# Designing a minibinder against a tetratricopeptide repeat protein

The target, a tetratricopeptide repeat protein or one domain of it: MSPFDPLLFKMLGTRALAHARLGHFDEAAEWAVKAAARLNAYANILAIAAHCLALAGRQREASAYTLTIHAMLPDYRTTDFLDAFRFTKEVEVMFRSLSGQIGMA

The starting minibinder, 86 residues long: DEEEESILSAIIDAVRVFKALLKEWFKKNKGDKLSKEEIEEIIERFEEELVEVYEDDDDSGGGYSKKELKKLVKKEVKKRLKGFFQ

Predicted structure:
Amino acid sequence: MSPFDPLLFKMLGTRALAHARLGHFDEAAEWAVKAAARLNAYANILAIAAHCLALAGRQREASAYTLTIHAMLPDYRTTDFLDAFRFTKEVEVMFRSLSGQIGMA
Amino acid sequence: DEEEESILSAIIDAVRVFKALLKEWFKKNKGDKLSKEEIEEIIERFEEELVEVYEDDDDSGGGYSKKELKKLVKKEVKKRLKGFFQ
């Protein structure tokens, strides 16, 4: 099994968040969905997709990712997402503002 | 536009995100670590991915030419990932 496969999805997730940091919300959503496209993607990758889709105004898709996350981890919230990645303050505020509308408050 | 520290801040944030995502993988594979060549390839590819993100940003200029941006990304990525793979 190539170590490159898991690293590829991590790079895509990182690229999505880099776009989000710059206000490129449509690009962020596009890359985040690609990162989450693998079967059995784990919660932190799915959470990248939920938050980036919400930034892009694609709330129904974002909420669908929340439901998938909660099937595995019913108590997963935006706070857990923020703790996993230790964003800068500006990025943290941005994502925290979305938590209610995507069901992760 | 002195939020152009925002490019450096964005690079730092991106590296933190990548390290967080690698952390679990690295623990699962601690017995057979990546070769020096594999580590270098990962770093170079991540640098290229970030340059593409930042050179597309309408406001990302912040006074940086394309060459300066590439140098900054390479510097900050290498600096911050150097010890992670050791």

## The site

The binder laid two helices across a mostly helical face of the target. That face offered nonpolar side chains such as L7, M11, L17, L22, I45 and F85, interspersed with the positive charges of K10, R15 and R21. The binder's first helix contributed V17, F18, L21, L22 and W25, and its second added I42, F46, V53 and Y54, along with salt bridges from E49 and E52 to target R15.

All structures and outcomes here came from computation, not experiment. Each variant was built on the best design so far and compared with it.

## V53Y

Binder V53, in the second helix, rested against target R15, A18 and H19. Making it a tyrosine sent predicted binding sharply down. The variant could not be placed reliably on the target, probably because a large ring did not fit the space that valine had filled.

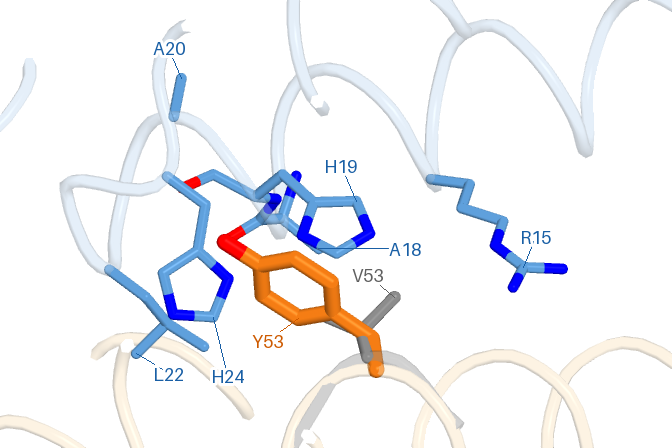
V53Y overlaid on the earlier pose near target R15, A18 and H19, with the old side chain gray, the new one orange and target residues blue. Throughout, dashed lines are the polar contacts of just the one model drawn; the text follows the consensus of the predictions, so the two can differ.

## S9H and V53Y

This variant paired V53Y with a histidine at binder S9, which had hydrogen-bonded to target R21. The modelled interaction suffered badly, and the pose was again uncertain. V53Y had done comparable harm alone, so little could be learned about S9H.

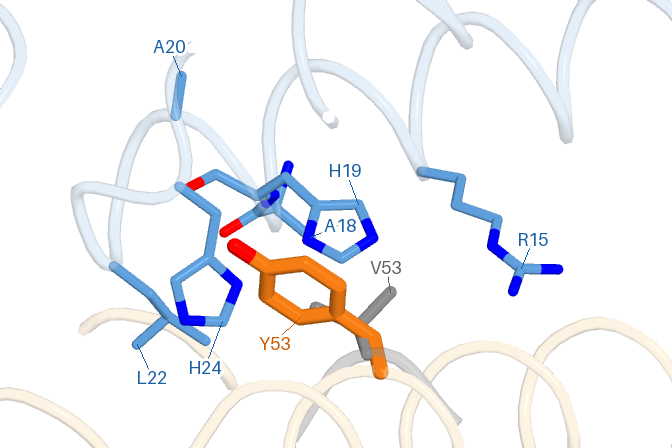
V53Y overlaid on the earlier pose beside target R15, A18, H19 and L22.

## D13H and F18D

Binder D13 only grazed target R21 and the R86–T88 loop, while F18 lay against target K10 and M11. The prediction was that the two mutations greatly weakened binding. No dependable pose emerged. Burying a carboxylate in place of a phenyl ring was a plausible cause, though the histidine may have contributed.

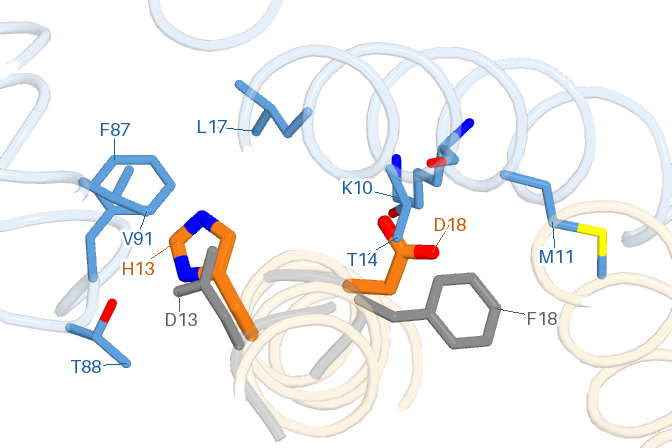
F18D and D13H overlaid on the earlier pose, with target K10, M11, T14 and T88.

## S9T and L50E

Threonine replaced binder S9, the hydrogen-bond partner of target R21, and glutamate replaced L50, which brushed target A18. For this variant, predicted affinity fell. Its placement was unresolved, but a charge at position 50 might have disturbed the binder's own nonpolar packing.

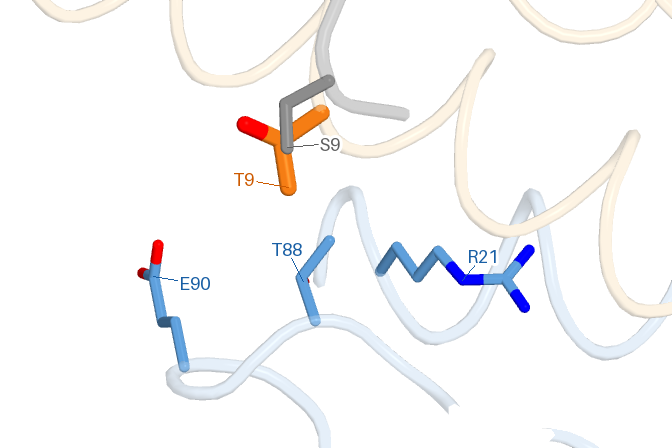
S9T with target R21, T88 and E90.

## A14E and R16F

Binder A14 made slight contact with target T14, as did R16 with target F85 and R86. Following these mutations, the complex showed impaired binding in the model, with no trustworthy pose. Glutamate may have been too large and polar for its surroundings, but the effects could not be separated.

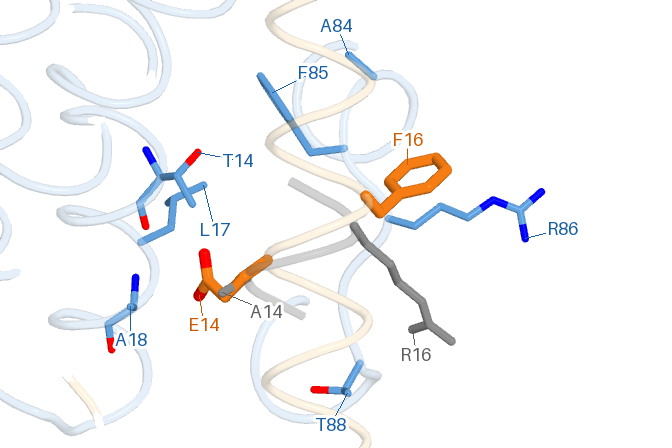
A14E and R16F near target T14, L17, F85 and R86.

## E24K

Binder E24, in the first helix, leaned on target Y42. When it became lysine, predicted binding went down, and the binder found no clear position. The charge reversal likely suited this area poorly, since target K10 was also positive.

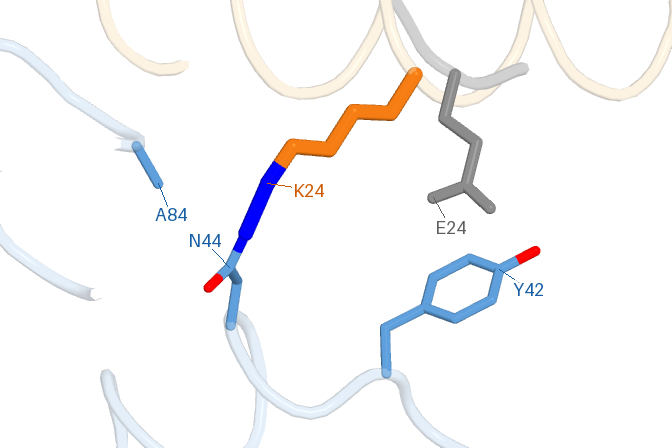
E24K with target Y42, N44 and A84.

## E52D

Binder E52 both lay against target R15 and formed a salt bridge with it. With aspartate there, the computed interaction benefited. D52 kept the salt bridge but gave up the packing, and elsewhere binder R16 settled against target R86. The shorter acid may have held the same charge pair with less flexibility to lose. This variant became the best design so far.

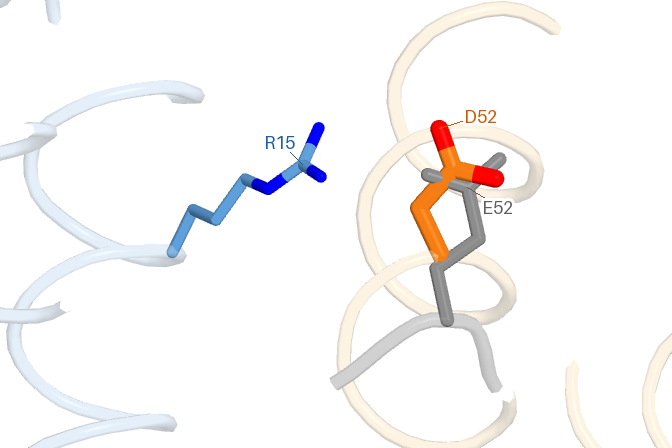
E52D beside target R15.

## F18Q and E49I

Binder F18 now covered target K10, M11 and T14, and E49 was salt-bridged to target R15. Together, F18Q and E49I were expected to weaken binding.

Q18 still met target M11 and hydrogen-bonded to T14, while I49 lay against M11 and R15. Elsewhere, binder R16 left target R86, V53 left R15, and D57 lost its hydrogen bond to H24. As with F18D, a polar group perhaps replaced the ring poorly, although neither substitution was tested alone.

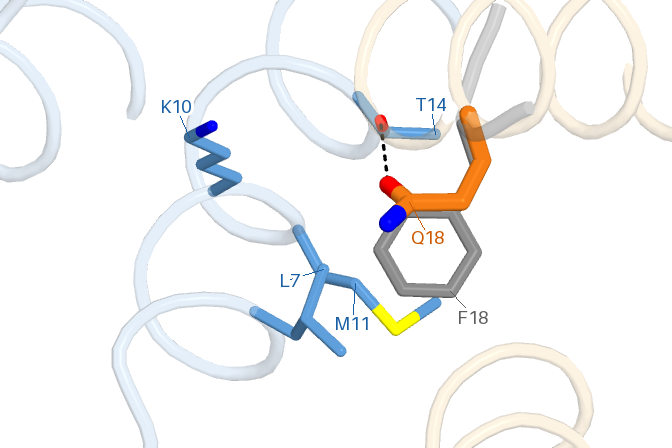
F18Q with target L7, K10, M11 and T14.

## A10K

Binder A10 was in light contact with target R21. For the A10K variant, predicted affinity dropped steeply, and no reliable complex was obtained. A long, positive side chain next to an arginine would plausibly bring both crowding and repulsion.

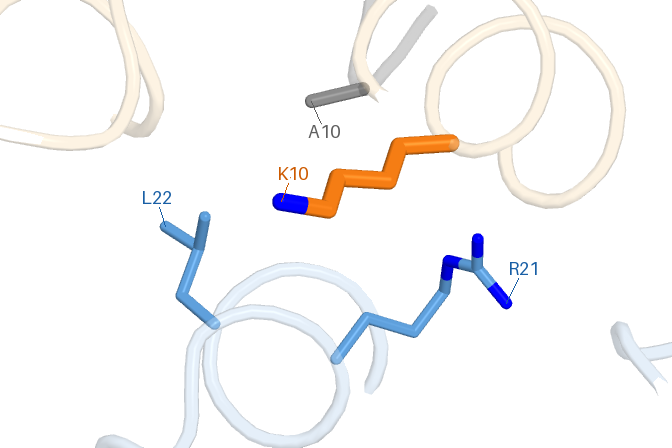
A10K near target R21 and L22.

## K19R

Binder K19 had no consistent contact with the target. Following K19R, modelled binding was essentially unchanged. The arginine also stayed clear of the target, although binder E49 picked up contact with target M11. Exchanging like charges away from the interface apparently mattered little, and the mutation was not retained here.

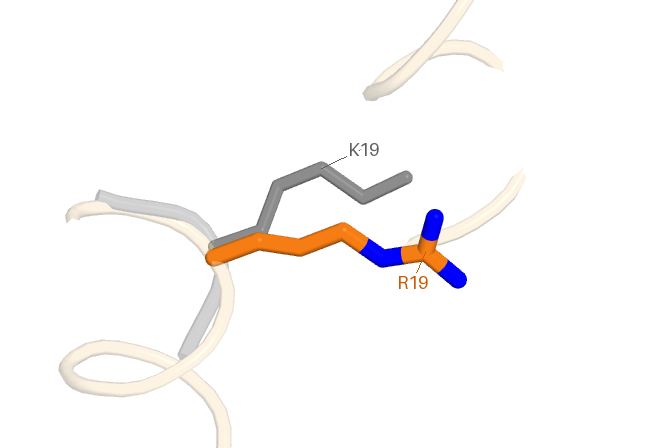
K19R, with no target residue close enough to be drawn.

## K28W and V53H

Binder K28 skimmed target Y42, and V53 sat against target R15, A18 and H19. Introducing tryptophan and histidine, respectively, drove predicted binding far down and left the pose in doubt. This fitted the idea that position 53 had no room for a ring, though K28W could have shared the blame.

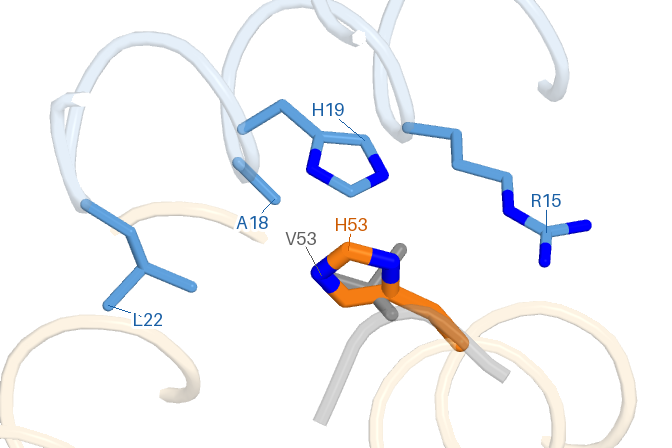
V53H among target R15, A18, H19 and L22.

## E38R and E41L

In the second helix, binder E38 touched target P3 and E41 just reached target F4. With both replaced, the predicted interaction suffered severely.

R38 formed a salt bridge with target D5, while L41 made no lasting contact. Binder D13 gained packing and a hydrogen bond with target T88, but D52 lost its salt bridge to target R15. That loss may have mattered, yet the contacts did not readily explain so large a decline.

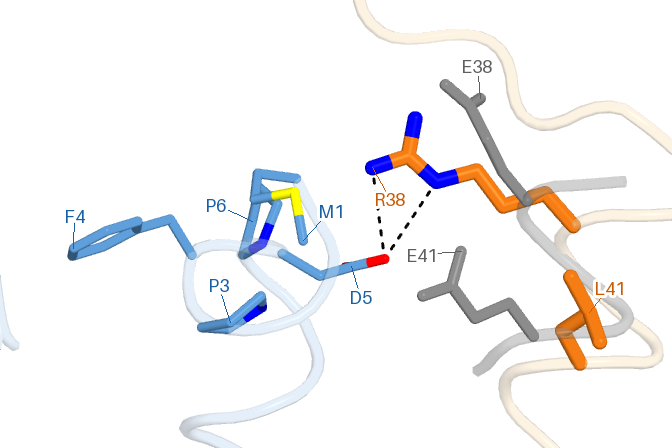
E38R and E41L near target P3, F4 and D5.

## K19R, L21F and K28D

Binder L21 lay against target K10 and F85, whereas K19 was away from the target and K28 only brushed target Y42. The three mutations together were predicted to strengthen binding.

F21 kept the leucine's partners and also reached target I45 and I48. R19 remained out of contact, D28 stayed marginal, and binder R16 slipped off target R86. Better filling of a nonpolar pocket was the likeliest explanation, since K19R alone had been neutral, but a contribution from K28D could not be excluded. All three were carried forward.

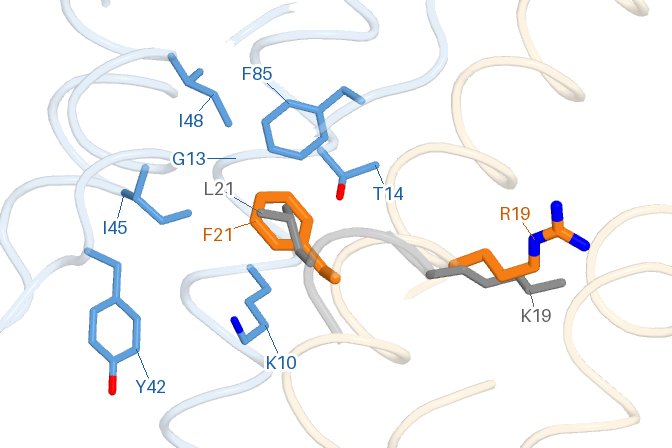
L21F and K19R, with target K10, I45, I48 and F85.

## A10K and D56H

Binder A10 grazed target R21 and L22, while the loop residue D56 had no regular target partner. For this variant, computed affinity fell a long way, and its position on the target was uncertain. A10K alone had behaved similarly, so the lysine was probably sufficient to explain it.

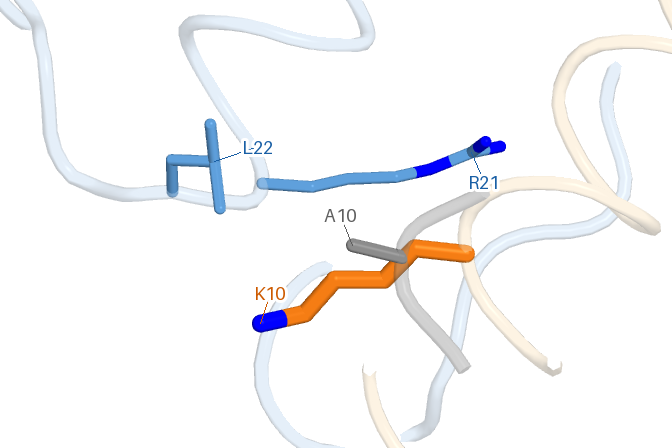
A10K beside target R21 and L22.

## E49T and S60V

Binder E49 formed a salt bridge with target R15, and S60, in a loop, made no sustained contact. Following E49T and S60V, the complex showed improved binding in the model.

T49 packed against target R15, and V60 reached target L22. Binder D13 also settled onto target T88, hydrogen-bonding to its side chain and backbone. In exchange, binder F18 and W25 left target K10, and R45 left M11. With D52 available to pair with R15, the acid at 49 may have been dispensable, while valine added nonpolar contact. Neither mutation could be credited separately, and both entered the best design so far.

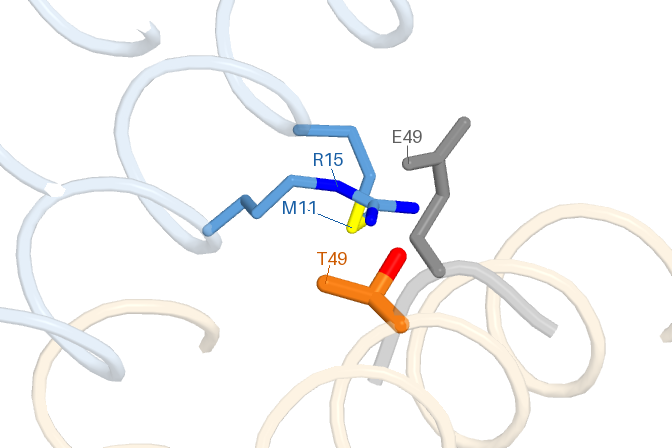
E49T with target M11 and R15.

## A20G and Y54F

Binder A20 rested on target F85, and Y54 on target L22. Changing them to glycine and phenylalanine made predicted binding go down.

F54 kept its contact, but G20 merely brushed target A84. Binder R45 regained target M11, while A10 left R21 and D13 lost both V91 and its bond to the T88 backbone. The missing methyl, the missing hydroxyl or the looser hold near T88 could each have contributed.

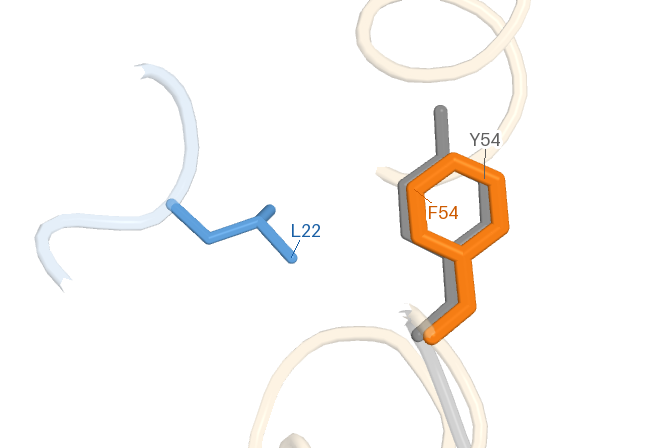
Y54F beside target L22.

## A14M, R16G and A20G

Binder A14 had no stable contact, R16 hydrogen-bonded to the backbone of target R86 and F87, and A20 lay on target F85. With all three mutated, the modelled interaction suffered heavily.

M14 reached target T14, L17 and A18, and binder D13 gained packing with R21. However, both glycines made only glancing contacts, and binder V17 lost target T14. Removing the arginine's hydrogen bonds and putting two flexible glycines in one helix probably outweighed any gain, and the methionine may itself have displaced V17.

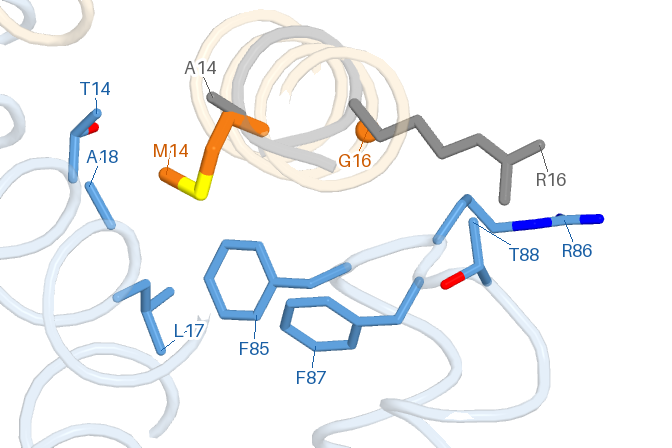
R16G and A14M with target T14, L17, F85, R86 and F87.

## A20G, E41R and E47V

Binder A20 touched target F85, E41 touched target F4, and E47 had no persistent partner. These mutations were predicted to leave binding about the same.

G20 only skimmed target A84, and neither R41 nor V47 engaged the target. Binder D13 traded its hydrogen bonds to target T88 for packing on R21, A10 left R21, and W25 gained target P6. A20G was therefore tolerable in this combination, suggesting that it did not explain the earlier declines by itself. The variant was not adopted.

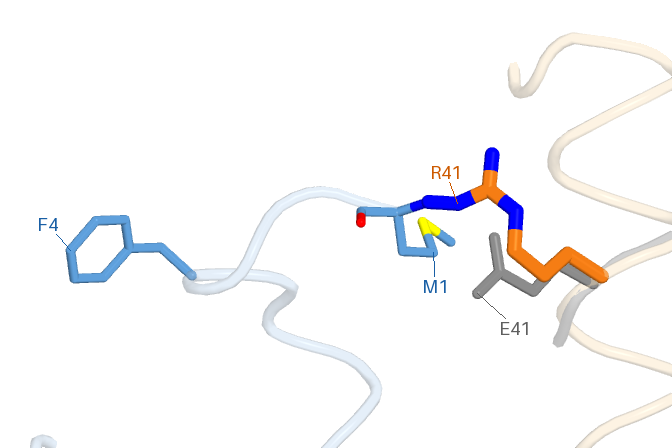
E41R near target M1 and F4.

## The resulting design

The best design overall carried K19R, L21F, K28D, E49T, E52D and S60V. Its predicted binding was far better than that of the start, and its interface was modelled with confidence.

Its sequence: DEEEESILSAIIDAVRVFRAFLKEWFKDNKGDKLSKEEIEEIIERFEETLVDVYEDDDDVGGGYSKKELKKLVKKEVKKRLKGFFQ

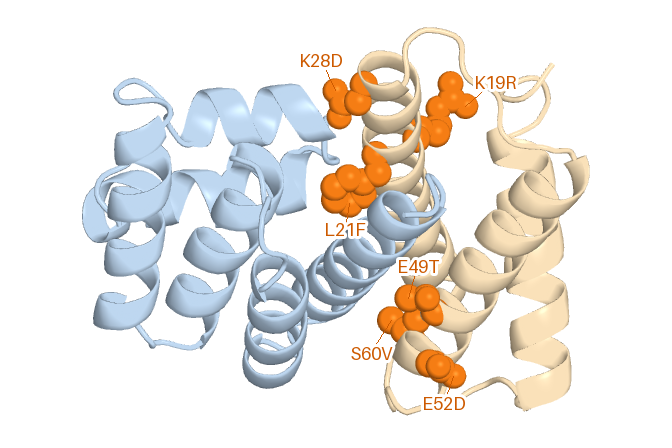
The whole final complex, with the target pale blue, the binder pale orange and the side chains that differ from the start as orange spheres.

## What this target wants from a binder

The predictions favored a nonpolar center. Binder V17 and F21 met the surface around target L17, I45 and F85, while F18, L22, W25, I42 and F46 covered the stretch from target L7 to T14. Around target L22, they favored a compact valine at 53, flanked by Y54 and V60. Many of these roles were inferred from contacts alone.

Around that center, the favored design set acids against the target's positive charges: binder D13 with R21, E24 with K10, and a short D52 with R15, supported by an uncharged T49. Binder D13 and R16 also hydrogen-bonded to the target's R86–T88 loop, S9 to R21, and D57 to H24.

The clearest things to avoid, according to the predictions, were lysine at binder position 10 or 24 and tyrosine at 53. Combined mutations also cast doubt on histidine at 53, polar residues at 18, and the loss of R16 or enlargement of A14. A new contact did not guarantee a predicted gain, so each mutation had to be judged by its effect on the whole interface.